User: An arginine sits on a strand in the middle of this site, with a loop on one side and a helix on the other. The target is glutaredoxin 1 from Alphaproteobacteria, and the binder is a nanobody.

Target: MYDIYTRPNCVWCVRAKDLLSRKGIKFNDLDITNDDLRNDLKSKAPGIKTIPQIFMNGKRIGDYNDLVEHLKITNKI

Starting nanobody: QVQLVESGGALVQPGGSLRLSCAASGFTGNATLLRWYRQAPGKEREWVAGMFVEFGLTSYEDSVKGRFTISRDDARNTVYLQMNSLKPEDTAVYYCNVKYASEYWGQGTQVTVSS

A model of the two together, with the target as the first chain:
């Protein structure tokens, strides 16, 4: 299960969700305007300053470019 | 102070082997992505190998597959590149790149493959 930490008006967040949707890959959109989700992200990735942040089964993939690399290696794109 | 220090570069004959090391210090938290790049004189820097740390997932540029192996030693905060069956076209400065919150680069180590 993919989890994407997002924010409103974030172009790269839209691109990350579109990439997964085009491949039929399910994901959770975790909007960090919710304080609980923002704190959850901070706990999982201390020091992170950028959005989106993508996780798979609780393991951190990284940002949009890292997601693309990960999907290529695992033959999902 | 955050530092990455590569070592292990040397002059070696074709068919030989080298192991490069990249020692990381001063980092807090865990790296997410480890990479090796190389740059030959007059050429652009090119990606060689990578590892998604939490997934144990490795990948390689086509020309080094089966010859190079990326690995790491968590206890020593060190990334390795084992290079076997070296060819003259592997001659380059090799750089390690580590991603925590940000990306960090080492200074590079010279590998020369020549008879």
């Amino acid at each position: 299960m993919y989890d994407i930490y997002t924010r409103p008006n974030c172009v790269w967040c839209v691109r990350a969700k579109d990439l997964l949707s085009r491949k039929g890959i399910k994901f959770n959109d975790l909007d960090i305007t919710n304080d609980d989700l923002r704190n959850d992200l901070k706990s999982k990735a201390p020091g992170i300053k950028t959005i989106p942040q993508i996780f798979m089964n609780g393991k951190r993939i990284g940002d949009y470019n890292d997601l693309v690399e990960h999907l290529k290696i695992t033959n999902k794109i | 102070q955050v530092q990455l220090v590569e070592s292990g570069g040397a002059l070696v004959q074709p068919g030989g082997s080298l192991r490069l090391s990249c020692a990381a210090s001063g980092f807090t938290g865990n790296a997410t992505l480890l990479r090796w790049y190389r740059q030959a004189p007059g050429k652009e820097r090119e990606w060689v190998a990578g590892m998604f740390v939490e997934f144990g997932l490795t990948s390689y540029e086509d020309s080094v597959k089966g010859r190079f192996t990326i690995s790491r030693d968590d206890a020593r905060n060190t990334v390795y590149l084992q290079m076997n069956s070296l060819k003259p076209e592997d001659t380059a400065v090799y750089y390690c790149n580590v991603k925590y919150a940000s990306e960090y680069w080492g200074q590079g180590t010279q590998v020369t493959v020549s008879s």

How do they meet?

Advisor: The structures and effects described here are computed, not measured, and real binding may differ. Numbering runs sequentially along each chain, not by an antibody scheme.

The binder's Thr32 and Glu54 touch that arginine, the target's Arg60. In CDR2, Phe52, Phe55 and Leu57 cover a patch including the target's Met56, Ile61, His70 and Ile73. The binder's Arg35 and Lys99 form salt bridges with the target's acidic cluster of Asp63, Asp66 and Glu69.

User: Does S59R strengthen the binder's hold on the target?

Advisor: No, predicted binding gets weaker. Arginine at this CDR2 position rests against the target's Ile73, as serine did, and finds no salt bridge. Elsewhere the binder's Leu33 and Tyr100 gain contacts while Thr32 loses packing, so the cause is unclear. The starting design remains the current lead.

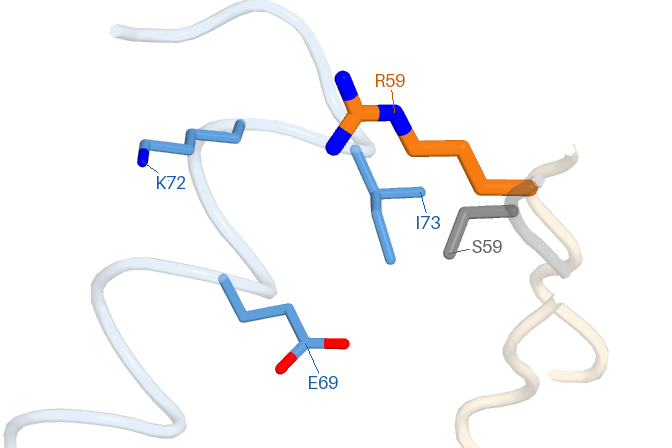
S59R near the target's Glu69, Lys72 and Ile73, with the old side chain gray, the new one orange and target residues blue. Here and below, any dashes link polar atoms that lie close in one sampled model; the description keeps to bonds found in a majority of the models.

User: Does the F52H variant hold on more tightly?

Advisor: Seemingly not; its modelled grip loosens greatly, and no reliable arrangement emerges. Phe52 in CDR2 lies against the target's Ile61, Asp66, Glu69, His70 and Ile73. Histidine is smaller and more polar, probably a poor cover for those isoleucines.

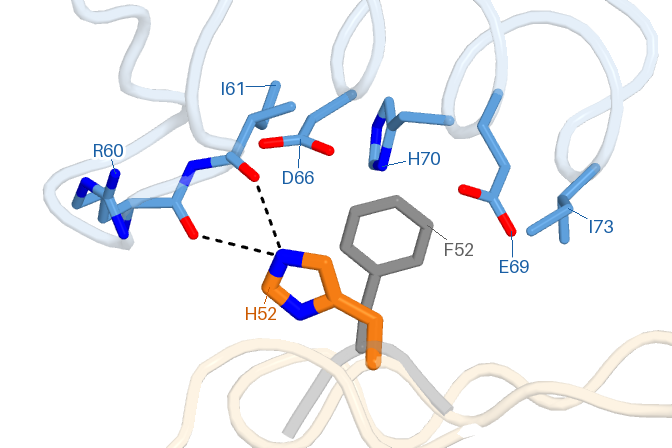
F52H beside the target's Ile61, His70 and Ile73.

User: Does A101G sacrifice binding strength?

Advisor: No, predicted strength improves, and this becomes the current lead. Ala101 in CDR3 sat against the target's Gly47 and Ile48, whereas glycine only grazes Ile48. The binder's Tyr100 now reaches the target's Ile48 and Pro46 backbone. Glycine may let the loop settle differently, though the contacts don't establish the cause.

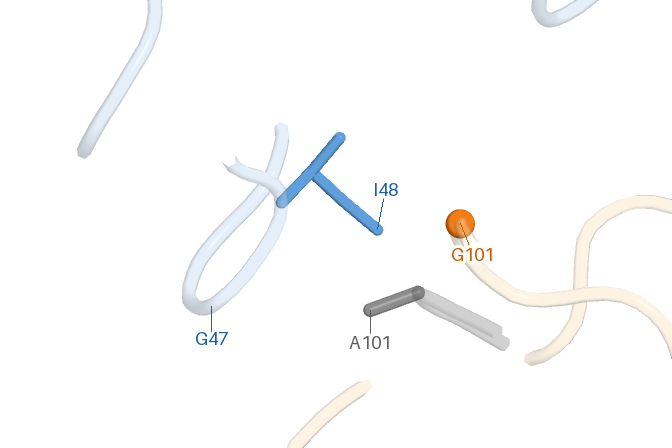
A101G beside the target's Gly47 and Ile48.

User: Say what T28V, R35L and F52L together do to the interaction.

Advisor: They are expected to loosen it severely, leaving the binder's placement uncertain. Thr28 in CDR1 only skims the target's Pro46, but leucine cannot replace Arg35's salt bridges to the target's Asp66 and Glu69, and Phe52 gives up its ring. Either loss could matter.

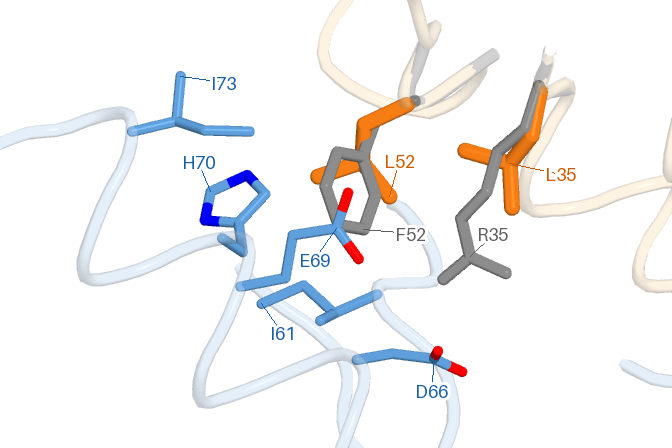
F52L and R35L, laid onto the earlier design's pose, near the target's Asp66, Glu69 and His70.

User: Characterise the combined effect of T28P, T32N and E54A.

Advisor: Favourable: predicted binding improves, and all three join the current lead. In CDR1, Pro28 settles against the target's Pro46. Asn32 keeps threonine's hydrogen bond to the target's Arg60, adds others to Asp66 and the Ile61 backbone, and packs against Arg60 and Ile61. An amide both donates and accepts, which may suit this spot. In CDR2, Ala54 still touches the target's Lys59 but loses glutamate's bond to the Arg60 backbone. This variant alone cannot apportion the credit.

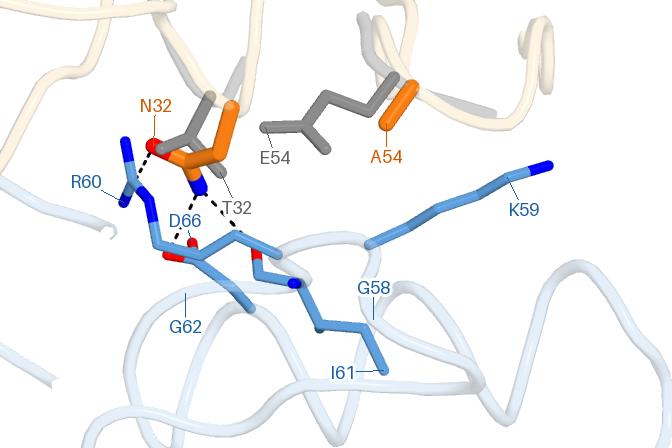
T32N and E54A near the target's Lys59, Arg60, Ile61 and Asp66.

User: Do F55Y, S59N and G101S strengthen the hold?

Advisor: No, computed binding gets much weaker. Tyr55 in CDR2 hydrogen-bonds to the target's Met56 backbone but loses phenylalanine's packing against Ile61 and His70. The binder's Asn59 and Ser101 keep their predecessors' contacts, while Pro28, Asn30 and Leu57 lose some. Uncovering the hydrophobic patch may contribute.

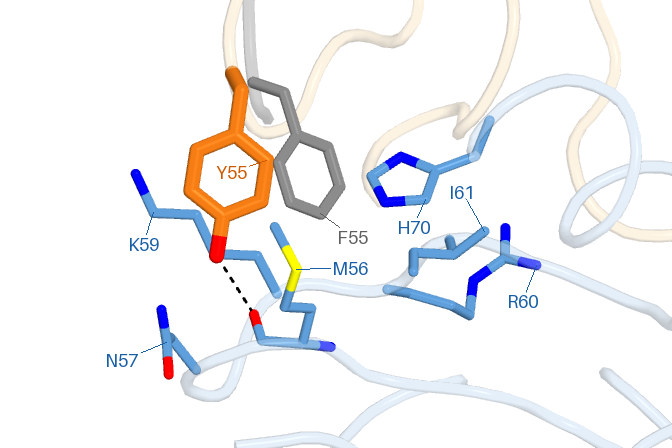
F55Y near the target's Met56, Lys59, Ile61 and His70.

User: Does the G101D variant hold on more tightly?

Advisor: Seemingly not; its predicted grip stays similar, so glycine stays. Aspartate, like glycine, hardly reaches the target's Ile48, and the binder's Pro28 and Asn30 lose contacts at no evident cost. Small size is apparently not essential here.

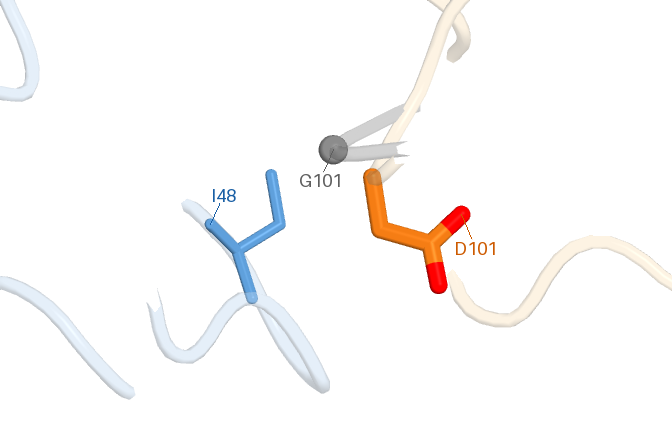
G101D beside the target's Ile48.

User: Does F55Y alone sacrifice binding strength?

Advisor: Yes, the prediction has it losing strength. Tyrosine keeps the packing against the target's Met56, Lys59, Ile61 and His70, and even hydrogen-bonds to His70, but the binder's Leu57 loses touch with that histidine. Accommodating a hydroxyl may cost more than the new bond repays.

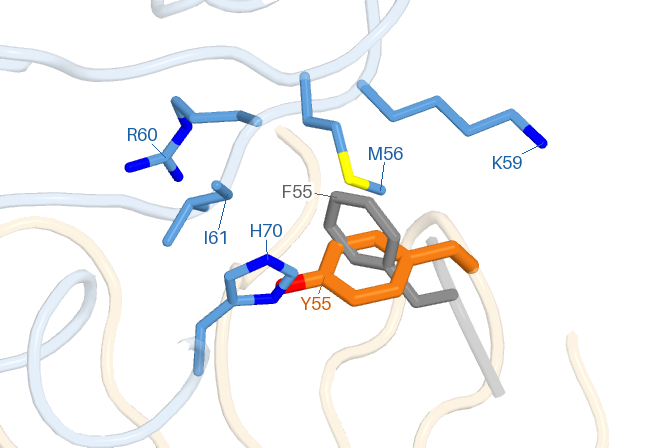
F55Y among the target's Met56, Ile61 and His70.

User: Say what P28W, N32Q and F55L do to the interaction.

Advisor: They loosen the modelled interaction sharply, with no dependable structure to inspect. Tryptophan adds bulk where proline met the target's Pro46, glutamine lengthens the side chain that bonded to Arg60, Ile61 and Asp66, and leucine removes the binder's Phe55 ring. Any of these could be responsible.

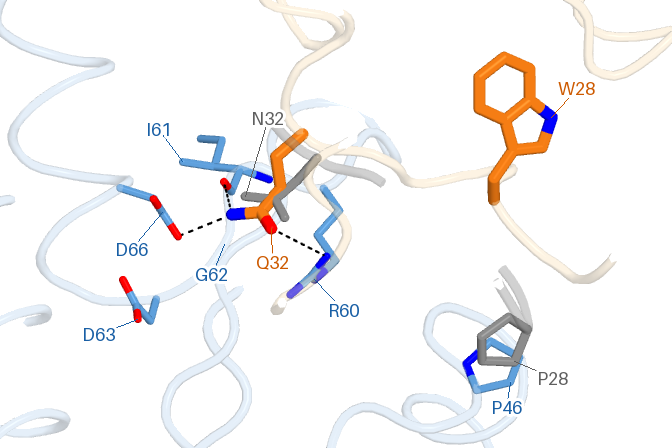
N32Q and P28W near the target's Pro46, Arg60 and Asp66.

User: Characterise the effect of L57F.

Advisor: Unfavourable: predicted binding suffers. Phenylalanine at this CDR2 position meets the same target helix residues as leucine, His70, Ile73 and Thr74, so the contacts don't explain the drop. A broad, rigid ring may fit less comfortably.

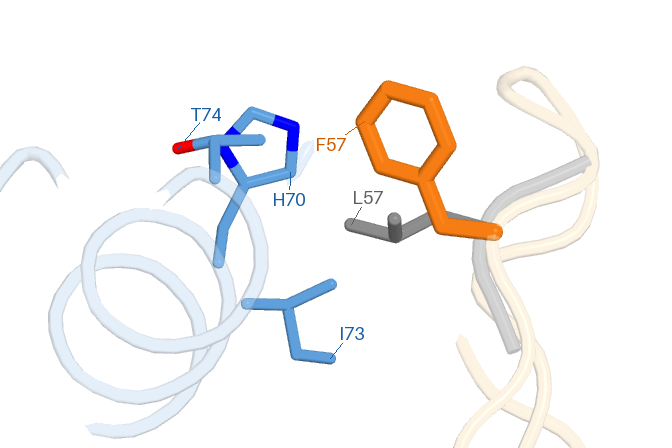
L57F beside the target's His70, Ile73 and Thr74.

User: Does F55V strengthen the hold?

Advisor: No, binding is expected to get far weaker. Valine still touches the target's Met56 and Lys59, but no longer Ile61 or His70. It is probably too short to span the patch, and a new backbone hydrogen bond from the binder's Ala54 to the target's Lys59 does not compensate.

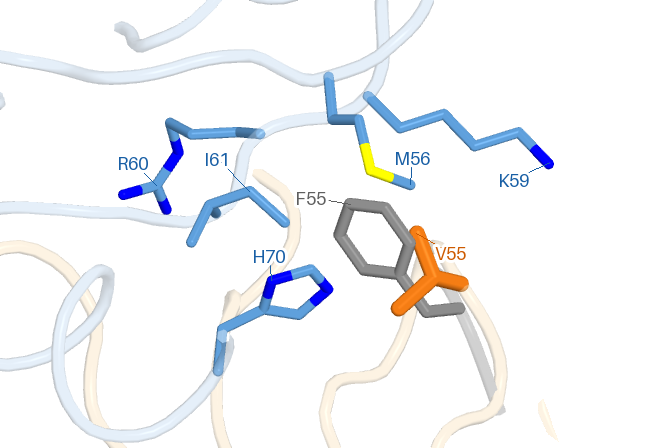
F55V near the target's Met56, Lys59, Ile61 and His70.

User: Does the L34A variant hold on more tightly?

Advisor: Seemingly yes, by the prediction, and it becomes the current lead. Neither residue at this CDR1 position makes lasting contact with the target. The target's Arg60 gains packing from the binder's Phe55 and loses its hydrogen bond with Asn32. The benefit is presumably indirect, perhaps through how the loops sit.

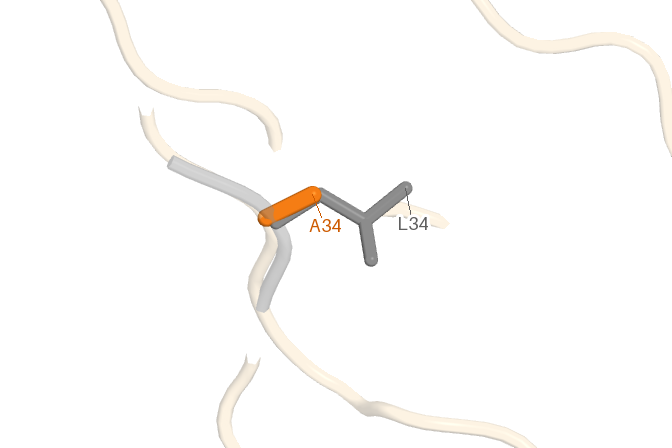
L34A, with no target residue close enough to draw.

User: Does Y100S sacrifice binding strength?

Advisor: No, computed strength is preserved, though the current lead keeps tyrosine. Tyr100 in CDR3 bonds to the target's Pro46 backbone and lies against Pro46, Ile48 and Arg60, while serine merely brushes the latter two. That extensive contact apparently adds little overall.

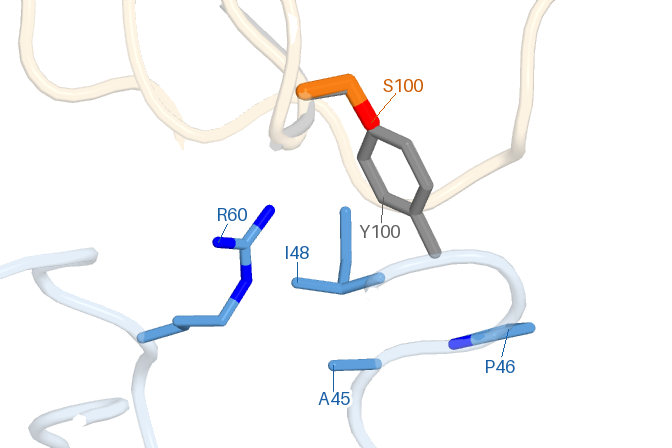
Y100S near the target's Pro46, Ile48 and Arg60.

User: Say what G29D, L33N and F55Y do to the interaction.

Advisor: They loosen it greatly in the prediction. In CDR1, Asp29 loses glycine's faint touch on the target's Pro46, and Asn33 trades packing against the target's Asp66 for a hydrogen bond. Tyr55 bonds to the target's backbone at Met56 and Lys59 but leaves Arg60, and the binder's Asn30 and Asn32 also lose contacts. F55Y was unfavourable alone, so it plausibly shares the blame.

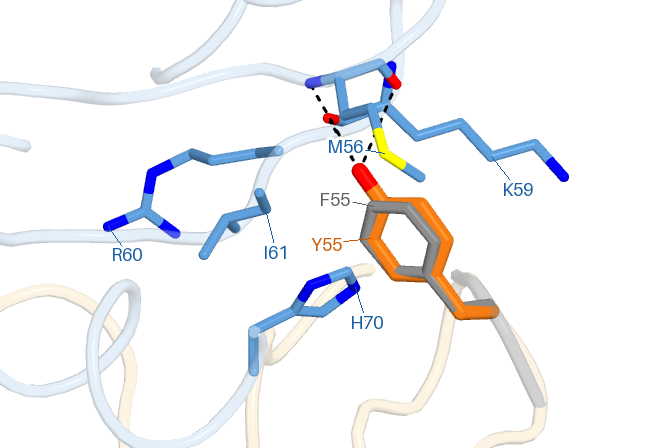
F55Y beside the target's Met56, Lys59 and Arg60.

User: Characterise the effect of P28T.

Advisor: Neutral: predicted binding is essentially unaltered, and proline stays. Restoring threonine exchanges packing against the target's Pro46 for a hydrogen bond to its backbone. Either seems to serve.

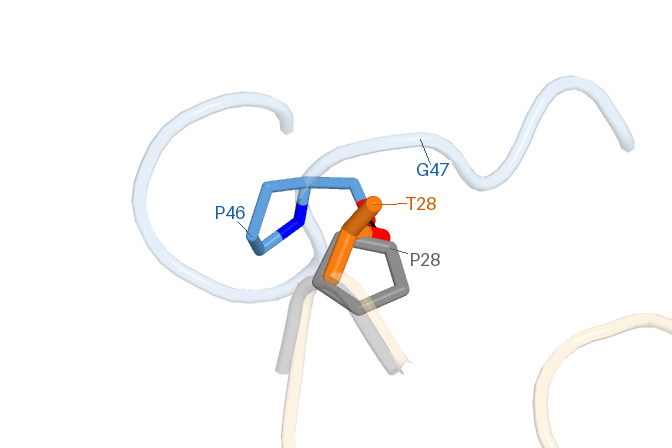
P28T beside the target's Pro46 and Gly47.

User: Does L57Y strengthen the hold?

Advisor: No, modelled binding gets weaker. Tyrosine keeps leucine's contacts with the target's His70, Ile73 and Thr74, but the binder's Phe52 and Phe55 lose the target's Ile61 and Arg60, respectively. Together with L57F, this suggests an aromatic ring is too bulky here.

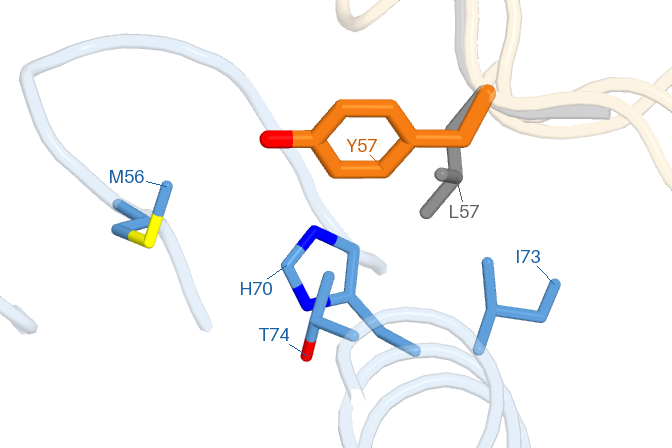
L57Y near the target's His70, Ile73 and Thr74.

User: Does the variant with P28S, F55S and Y100H hold on more tightly?

Advisor: Seemingly not; its predicted grip loosens. Ser28 still meets the target's Pro46, and His100 retains tyrosine's bond to that residue's backbone and its contact with the target's Ile48. Ser55, however, only grazes the target's Lys59. Since positions 28 and 100 tolerated other changes, losing the Phe55 ring is the likeliest cause.

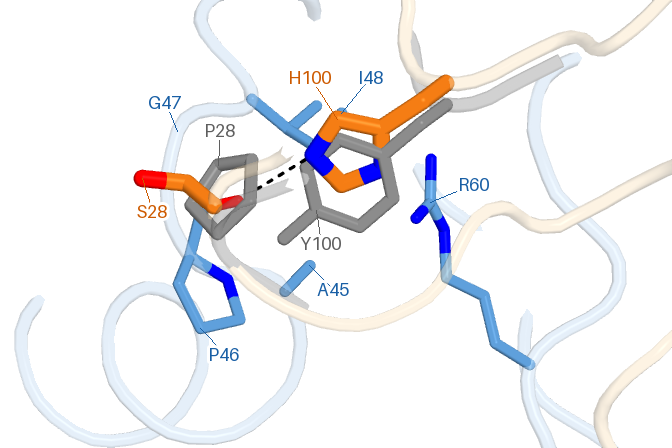
Y100H and P28S near the target's Pro46, Ile48 and Arg60.

User: Do N30E, A34V and E103D sacrifice binding strength?

Advisor: No, strength is expected to be preserved, but none is carried forward. Position 30 in CDR1 bonds to the target's Arg60 through its own backbone, which glutamate can do too. Position 34, and position 103 in CDR3, have no persistent target contact before or after.

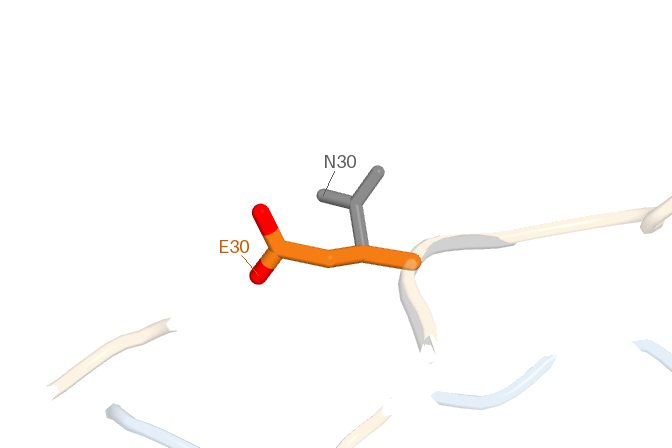
N30E, shown without target residues.

User: Say what A54E does to the interaction.

Advisor: Nothing notable; the predicted interaction holds, and alanine stays. Glutamate keeps the contact with the target's Lys59 and regains its bond to the Arg60 backbone, without evident benefit. As reverting position 28 was also neutral, T32N probably drove the gain those changes shared, though it never appears alone.

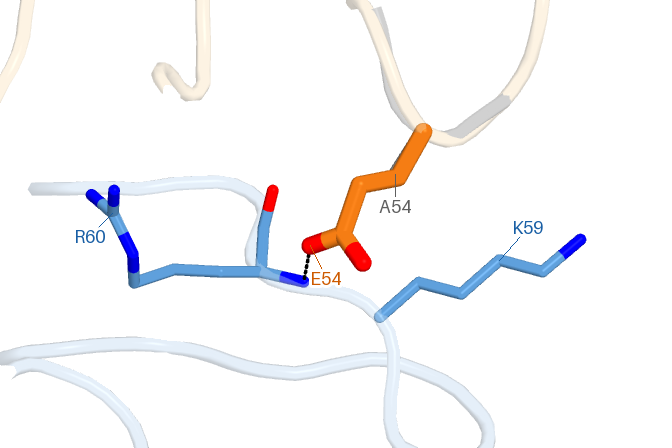
A54E beside the target's Lys59 and Arg60.

User: Which design comes out best, and what does this target want from a binder?

Advisor: The best carries T28P, T32N, L34A, E54A and A101G. It is predicted to bind far better than the start, with a confidently modelled interface.

Final nanobody: QVQLVESGGALVQPGGSLRLSCAASGFPGNANLARWYRQAPGKEREWVAGMFVAFGLTSYEDSVKGRFTISRDDARNTVYLQMNSLKPEDTAVYYCNVKYGSEYWGQGTQVTVSS

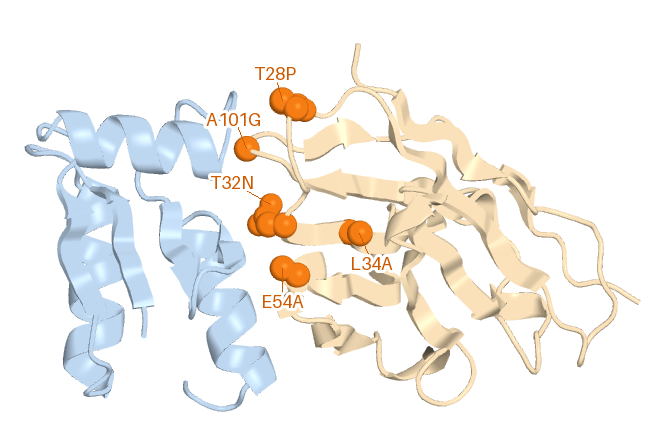
The final complex, with the target pale blue, the binder pale orange and side chains that differ from the start as orange spheres.

The predictions favour a hydrophobic CDR2 over the target's Met56, Ile61, His70 and Ile73, with phenylalanine at binder positions 52 and 55 and leucine at 57. Beside it, they appear to favour asparagine at 32, bonding to the target's Asp66 and Ile61 backbone. The binder's Arg35 and Lys99 supply positive charge to the acidic cluster, although neither is changed alone. Alanine at 34 and glycine at 101 improve on the starting residues, probably indirectly, while positions 28, 30, 54 and 100 allow some variation.

They disfavour histidine at 52, tyrosine or a small side chain at 55, aromatic rings at 57 and arginine at 59. On this patch, an added hydrogen bond is not expected to make up for disturbed nonpolar packing.